A phenylalanine, displayed on a helix beside a tyrosine, stands out in a binding site otherwise built from strands and loops. The site belongs to a DUF424 domain-containing protein from Candidatus Woesearchaeota, and the binder is a nanobody of 125 residues. Every structure and change in binding described here comes from computation, and none has been measured.

Target sequence: MKMIVKTHKTHDGRRVIAVCDSEILGKKFEDKGMQLDLSCSFYKGDEKTDEELLEELKRPGSVNIVGEKSIKFFVERGLIDKNSVIRIKNVPHAQCVLMG

Starting nanobody: EVQLVESGGGLVEAGGSLRLSCVASGLIISDYAMAWFRQVPGQEREFVSHINIFGGLIYYADSVKGRFTISRDNAKNAMYLQMNELKPDDTAVYYCAAARPLRPLVTRPSEYDFWGQGTQVTVSS

A model of the two together, with the target as the first chain:
Amino acid sequence: MKMIVKTHKTHDGRRVIAVCDSEILGKKFEDKGMQLDLSCSFYKGDEKTDEELLEELKRPGSVNIVGEKSIKFFVERGLIDKNSVIRIKNVPHAQCVLMG
Amino acid sequence: EVQLVESGGGLVEAGGSLRLSCVASGLIISDYAMAWFRQVPGQEREFVSHINIFGGLIYYADSVKGRFTISRDNAKNAMYLQMNELKPDDTAVYYCAAARPLRPLVTRPSEYDFWGQGTQVTVSS
């Protein structure tokens, strides 16, 4: 399955990258007082190959990651600790900081 | 200088509704995790609700879920708390707060860098 990637820049110049599995984009999940909304514009990006995403990750910033494939990509490469992943209706979500 | 200013508090009968506003200056709220906390005199600040950077994840304390709705309007640089079905136990000073998030959920007061001065909500029985 494919990863959808959107690079944002905050008003003070910080890079924030949204990474979401293509098959869950546009869906909403709710569990135990948590609401995860993947229909918002933050996640609405373009399909990227693994190599294209790795290029985006070379610069400093932060990453907001949702979905089993996307989380696996980051865990396998040591970019996030699997113990920092939360789940909303069994959909995994994590954030990490890139030092560059 | 960062300022968070709450408004919309007041006196309301049990079962009624209020809408709180938090308007920010000196920061852009879409770049931050935002939260509402509340405090009764003599008690620690209690988490109420959280909305993460860009709004994709929302979390409510058990005591308010189903009754309260957090939202924001990036064009107005404002965050809101719609409070329905208010109970006397909701009586408190309500604070908005902002943090740069290191994790998806930021629920402890110590993790928040900027705070408003609060707005009083009083719910009569």

Residues are numbered sequentially along each chain, without an antibody numbering scheme. At the start, the binder's CDR1 meets the target around Thr10 and His11. CDR2 and the adjoining framework form backbone hydrogen bonds with target Gly33, Gln35 and Asp37, while CDR3 reaches target Asp12, Arg14, Ile86 and the strand from His93 to Gln95. Each trial edits the running best, initially this design, and is compared with it.

Trial 1, p.Asp31Ser in CDR1, is predicted to diminish binding sharply. The aspartate rests against target Thr10 and hydrogen-bonds to the side chain and backbone of His11, while its own backbone bonds to Arg14. With serine, the complex cannot be modelled reliably. Although the edit removes a negative charge near target Asp12, the shorter side chain probably cannot sustain the bonds to His11.

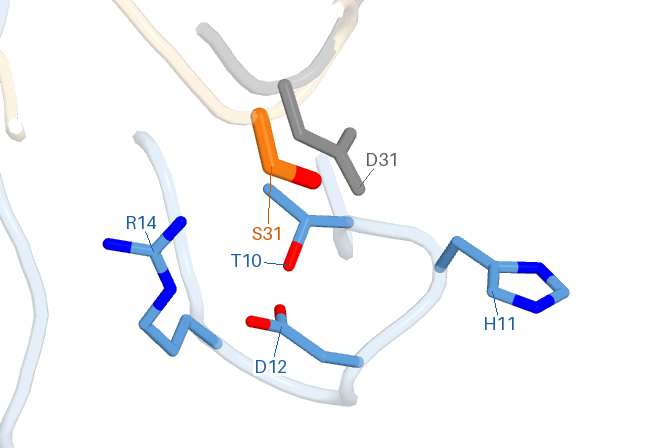
The site of p.Asp31Ser, with the old side chain in gray, the new one in orange and target Thr10, His11, Asp12 and Arg14 in blue. Each close-up shows one of several predicted models, with close polar atoms joined by dashes; some don't hold up in repeat predictions, and the text doesn't count them.

In trial 2, p.Arg103Asn in CDR3 is expected to hurt binding. Both side chains only graze target Gln95, but elsewhere binder Leu57 loses target Ile88, and binder Pro104 loses Ile86 and His93. The arginine may help position the loop.

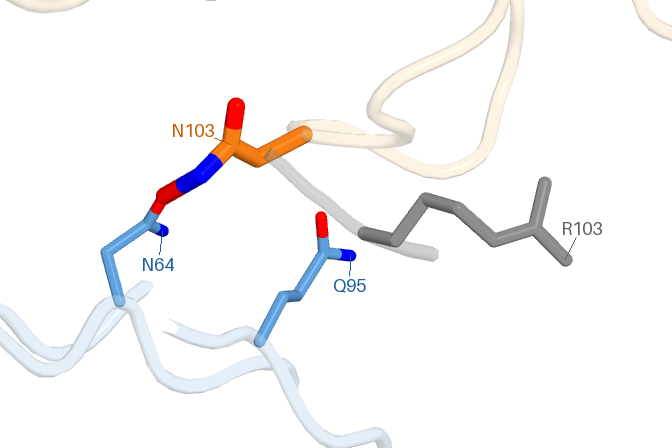
The p.Arg103Asn edit near target Asn64 and Gln95, with the old binder laid onto the new pose.

With p.Leu57Trp in CDR2, trial 3, predicted affinity falls steeply. The leucine nestles against target Leu36 and Ile88, a good match of aliphatic surfaces. The tryptophan variant has no dependable placement on the target, which suggests that the indole is too large for this spot.

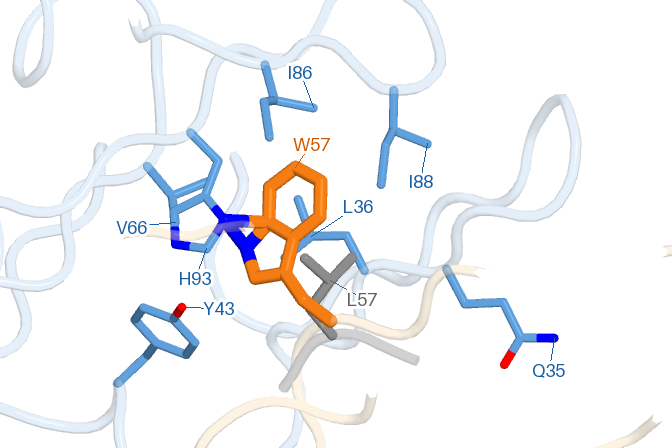
The p.Leu57Trp edit among target Leu36, Tyr43, Ile86, Ile88 and His93.

Trial 4 makes p.Gly56Trp, also in CDR2, and is predicted to bind worse. The glycine forms a backbone hydrogen bond with target Asp37, and with tryptophan the binding arrangement becomes uncertain. A bulky side chain plausibly obstructs the close approach of the two backbones.

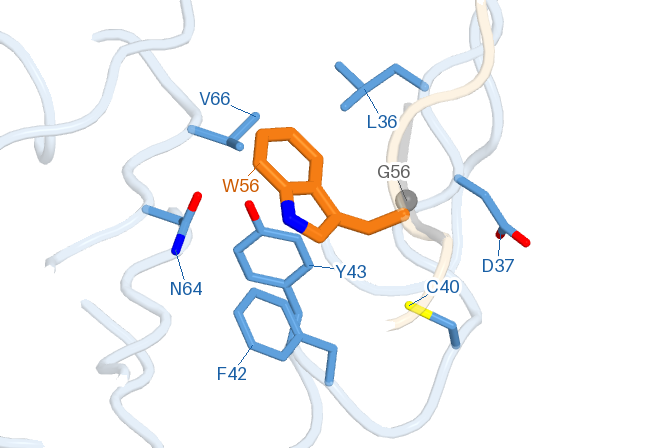
The p.Gly56Trp edit near target Leu36, Asp37, Cys40, Phe42 and Tyr43.

In trial 5, p.Arg100Tyr in CDR3 is predicted to boost binding. The arginine forms a salt bridge with target Asp12 but also lies against the positively charged Arg14. Tyrosine gives up the bridge and keeps the contact with Arg14, and binder Asn52 gains a hydrogen bond to target Gln95. A neutral aromatic ring suits a guanidinium neighbour, so relief of repulsion may outweigh the lost bridge. The edit joins the running best.

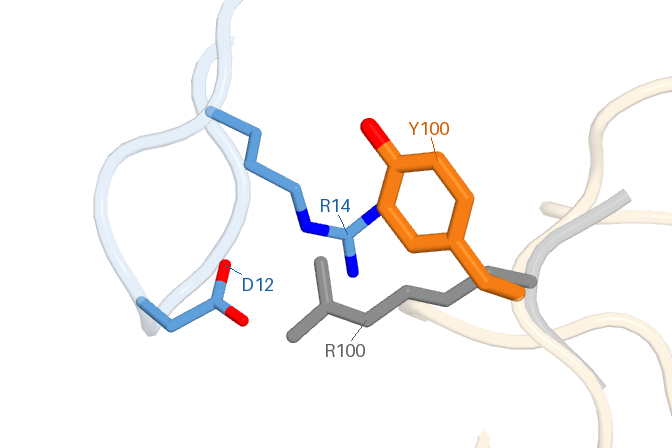
The p.Arg100Tyr edit beside target Asp12 and Arg14.

Trial 6 changes the next CDR3 residue, p.Pro101Ser, and is expected to reduce affinity greatly. The proline's backbone hydrogen-bonds to target Gln95, whereas serine makes no lasting contact. Binder Asn52 also loses its bond to Gln95, although binder Leu105 picks up target Met34. Proline's rigidity probably holds the backbone where it can bond.

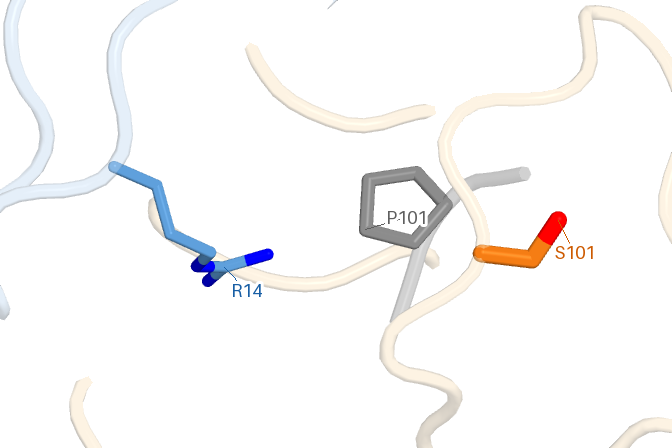
The p.Pro101Ser edit, shown with target Arg14.

Predicted affinity falls with p.Tyr32Gln in CDR1, trial 7. The tyrosine brushes target Asp12 and Arg14, and glutamine keeps no consistent hold on the target. Such light contact explains little, though the ring may support the binder's own loops.

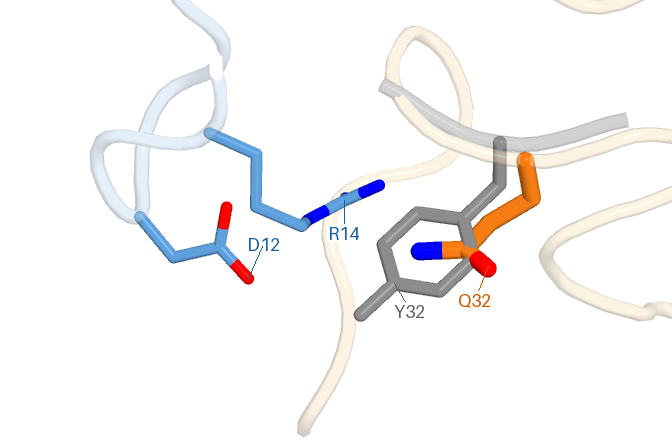
The p.Tyr32Gln edit near target Asp12 and Arg14.

Trial 8, p.Leu57Asp in CDR2, is predicted to bind much worse. Aspartate still touches target Leu36 and adds hydrogen bonds to Tyr43 and the Asp37 backbone, but it loses Ile88. The nanobody settles differently, bringing its Leu102 against target Ser62. Binder Tyr60 loses its backbone bond to target Gly33, binder Asn52 its bond to Gln95, and binder Pro104 its contact with Ile86. The new polar bonds apparently cannot pay for these losses and for a charge in hydrophobic surroundings.

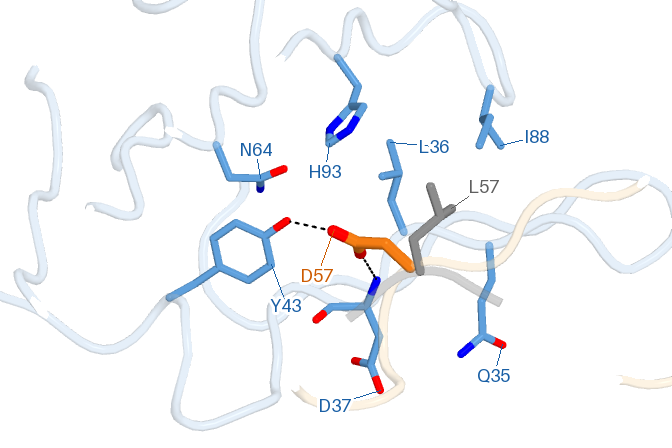
The p.Leu57Asp edit among target Leu36, Asp37, Tyr43 and Ile88.

In trial 9, p.Arg103Thr in CDR3 is expected to hurt binding badly. The arginine has only a glancing contact with target Gln95, yet the threonine variant yields no trustworthy model of the complex. Together with the asparagine result, this points to an indirect role that short polar residues do not fill.

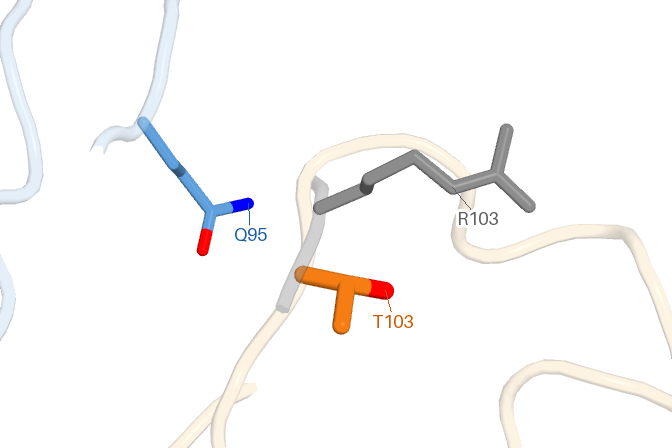
The p.Arg103Thr edit beside target Gln95.

Trial 10, p.Phe54Gly in CDR2, is expected to enhance affinity greatly. The binder's phenylalanine lies against target Phe42, while glycine only skims Cys40 and Phe42. Binder Leu105 gains target Met34, and binder Asp31 loses its backbone bond to Arg14. These contacts do not readily explain so large a gain. Removing the ring may relieve crowding, or glycine may allow a more comfortable turn. This edit is carried forward alongside Tyr100.

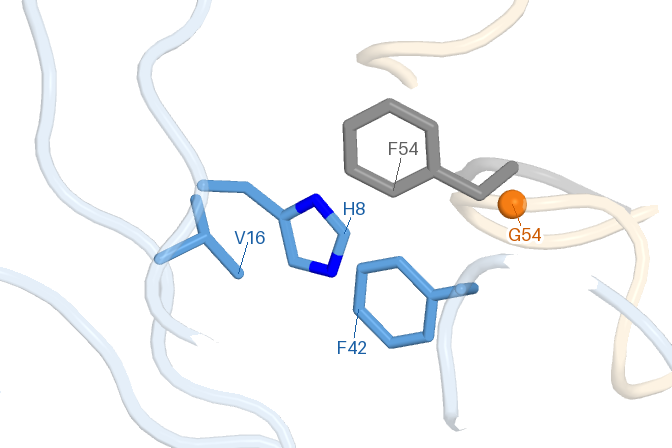
The p.Phe54Gly edit near target His8, Val16 and Phe42.

With p.Leu105His in CDR3, trial 11, predicted affinity falls markedly. Leucine covers target Met34 and Ile86, but histidine finds no stable partner. Binder Tyr59, Pro101 and Pro104 lose contacts with target Gly33, Gln95 and Ile86, respectively. New contacts join binder Leu57 to target His93, binder Tyr59 to Ile86 and binder Lys65 to Lys32. The polar imidazole seems a poor match for the hydrophobic patch, and the rearrangement does not compensate.

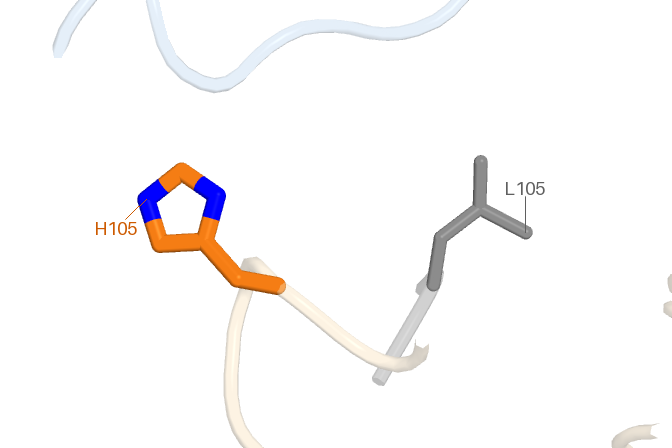
The p.Leu105His edit, with the old binder laid onto the new pose and no target residue close enough to be drawn.

Trial 12 introduces p.Gly55Lys in CDR2 and is predicted to diminish binding strongly. A faint contact with target Cys40 gives way to an equally faint one with Asp37, without a salt bridge. That exchange hardly accounts for the loss, so the loop may need glycine's backbone freedom.

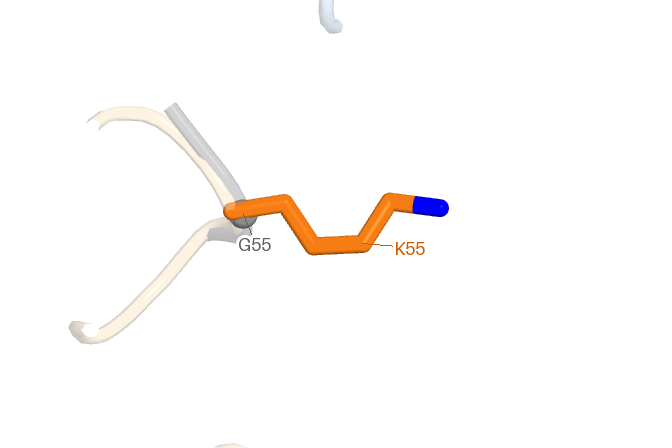
The p.Gly55Lys edit, with no target residue near enough to be drawn.

In trial 13, the CDR2 edit p.Leu57Ile is predicted to bind far worse. Isoleucine keeps target Leu36 but trades Ile88 for His93. Binder Ile58 gains contact with target Gln35, while binder Tyr59 loses Gly33. Since even an isomer fares poorly, as tryptophan and aspartate do, the site appears to select leucine's shape as well as its hydrophobicity.

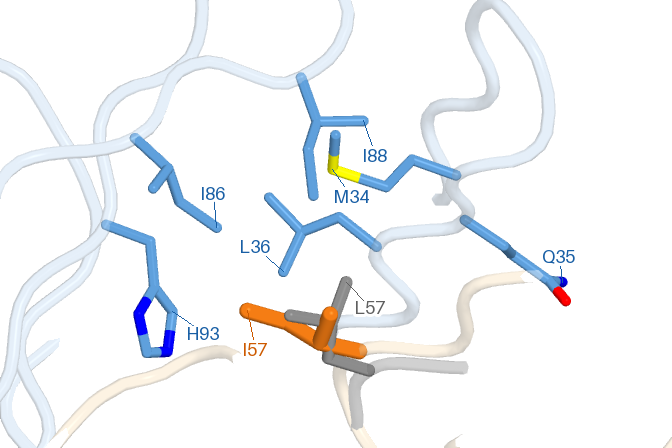
The p.Leu57Ile edit among target Gln35, Leu36, Ile88 and His93.

Trial 14, p.Asp31Tyr in CDR1, is expected to reduce affinity. Tyrosine retains the aspartate's contact with target Thr10 and reaches His8, but it forfeits the hydrogen bond to the His11 backbone. Taken with the serine result, this suggests that a well-placed carboxylate is worth more here than added surface.

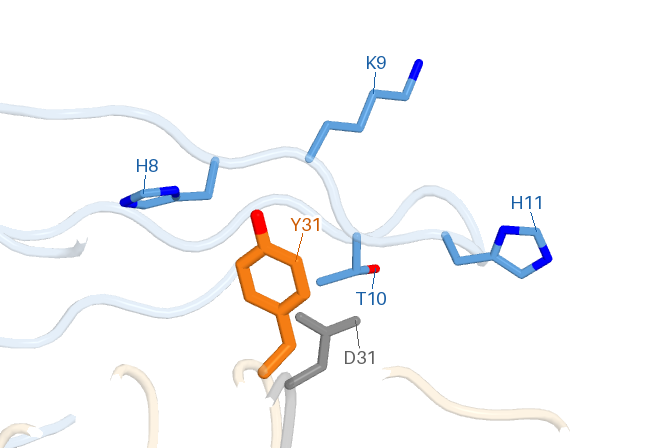
The p.Asp31Tyr edit beside target His8, Lys9, Thr10 and His11.

Predicted affinity falls in trial 15, with p.Ile53Phe in CDR2. In the running best the isoleucine sits against target Val16 and Phe42. Phenylalanine touches both too, but binder Leu105 loses target Met34. The larger ring may subtly change how the nanobody is seated.

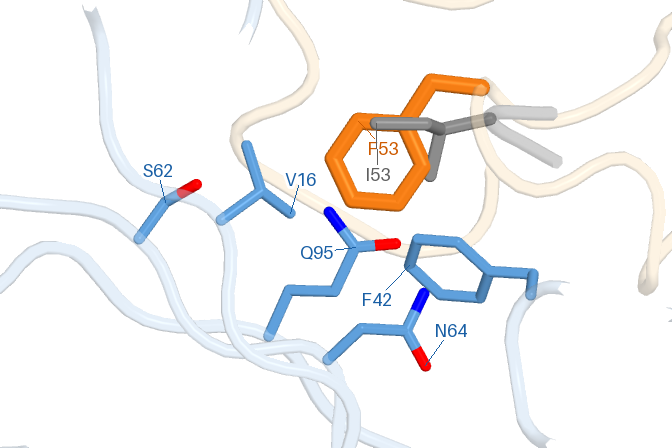
The p.Ile53Phe edit near target Val16, Phe42, Ser62 and Asn64.

At the same position, p.Ile53Leu in trial 16 is expected to hurt binding. Leucine meets the same target residues, Val16 and Phe42, so the contacts leave the decline unexplained. Isoleucine's branch close to the backbone, which both replacements lack, may give the closer fit.

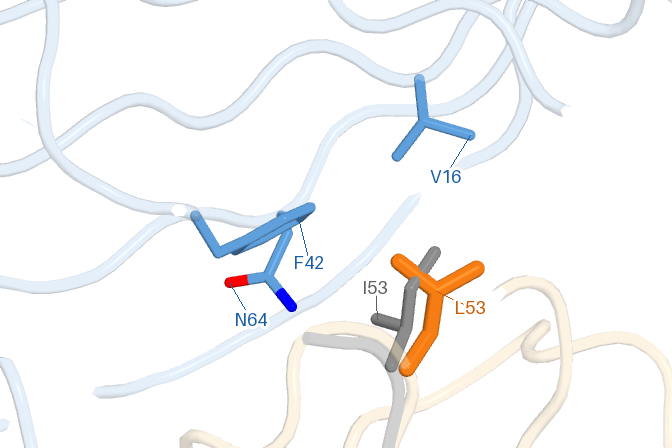
The p.Ile53Leu edit beside target Val16, Phe42 and Asn64.

Trial 17, p.Pro104Ile in CDR3, is predicted to diminish binding. Isoleucine preserves the proline's contacts with target Ile86, His93, Ala94 and Gln95, but neighbouring binder Leu105 loses target Met34. The proline ring probably shapes the loop in addition to covering the target.

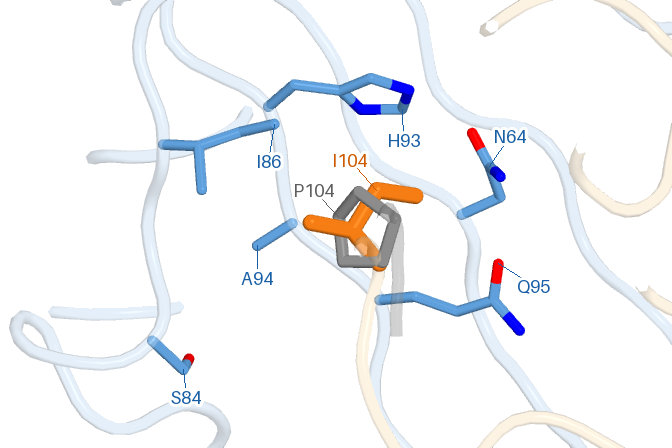
The p.Pro104Ile edit against target Ile86, His93, Ala94 and Gln95.

In trial 18, p.Tyr32Lys in CDR1 is predicted to bind worse. The tyrosine's light touch on target Asp12 and Arg14 disappears, lysine forms no persistent contact in its place, and binder Leu105 loses target Met34. As with glutamine, a flexible polar chain seems unable to replace the ring.

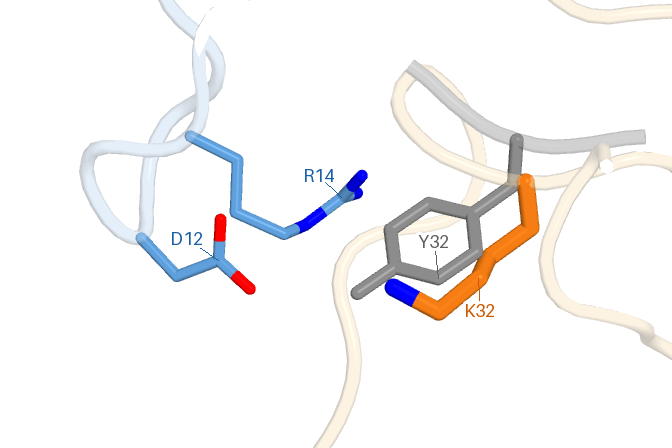
The p.Tyr32Lys edit near target Asp12 and Arg14.

The best design overall is p.Phe54Gly/p.Arg100Tyr. It is predicted to bind much better than the starting nanobody, and its interface is modelled with confidence.

Final nanobody: EVQLVESGGGLVEAGGSLRLSCVASGLIISDYAMAWFRQVPGQEREFVSHINIGGGLIYYADSVKGRFTISRDNAKNAMYLQMNELKPDDTAVYYCAAAYPLRPLVTRPSEYDFWGQGTQVTVSS

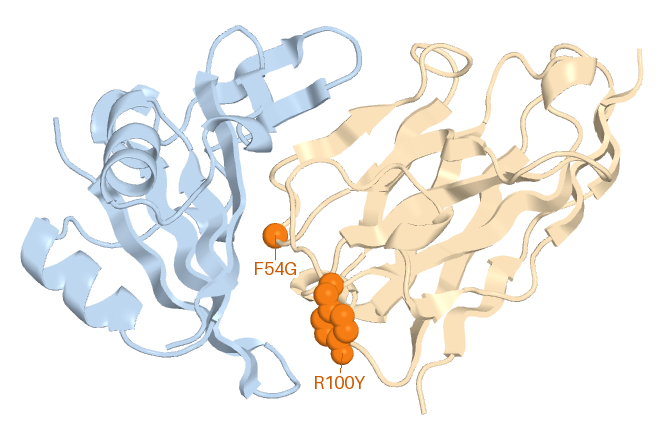
The whole final complex, with the target in pale blue, the binder in pale orange and the positions changed by p.Phe54Gly/p.Arg100Tyr as orange spheres.

For this target, the predictions favor a binder whose Gly56, Ile58 and Tyr60 pair their backbones with target Asp37, Gln35 and Gly33, with binder Tyr59 lying over Gly33 and Met34. They favor aliphatic side chains of particular shapes: binder Ile53 against target Val16 and Phe42, binder Leu57 against Leu36 and Ile88, and binder Leu105 against Met34 and Ile86. In CDR3, prolines are preferred at 101, bonding to target Gln95, and at 104, covering Ile86 and the His93 strand. Near target His11, binder Ile28 supplies packing and Asp31 a hydrogen bond, while beside target Arg14 a neutral aromatic residue at binder position 100 does better than arginine.

The predictions argue against large side chains at binder positions 54 to 56, where glycine is preferred, and against polar residues at 57 and 105. They also discourage swapping the aliphatic anchors for their isomers, and replacing binder Tyr32 or Arg103 merely because they make little contact with the target.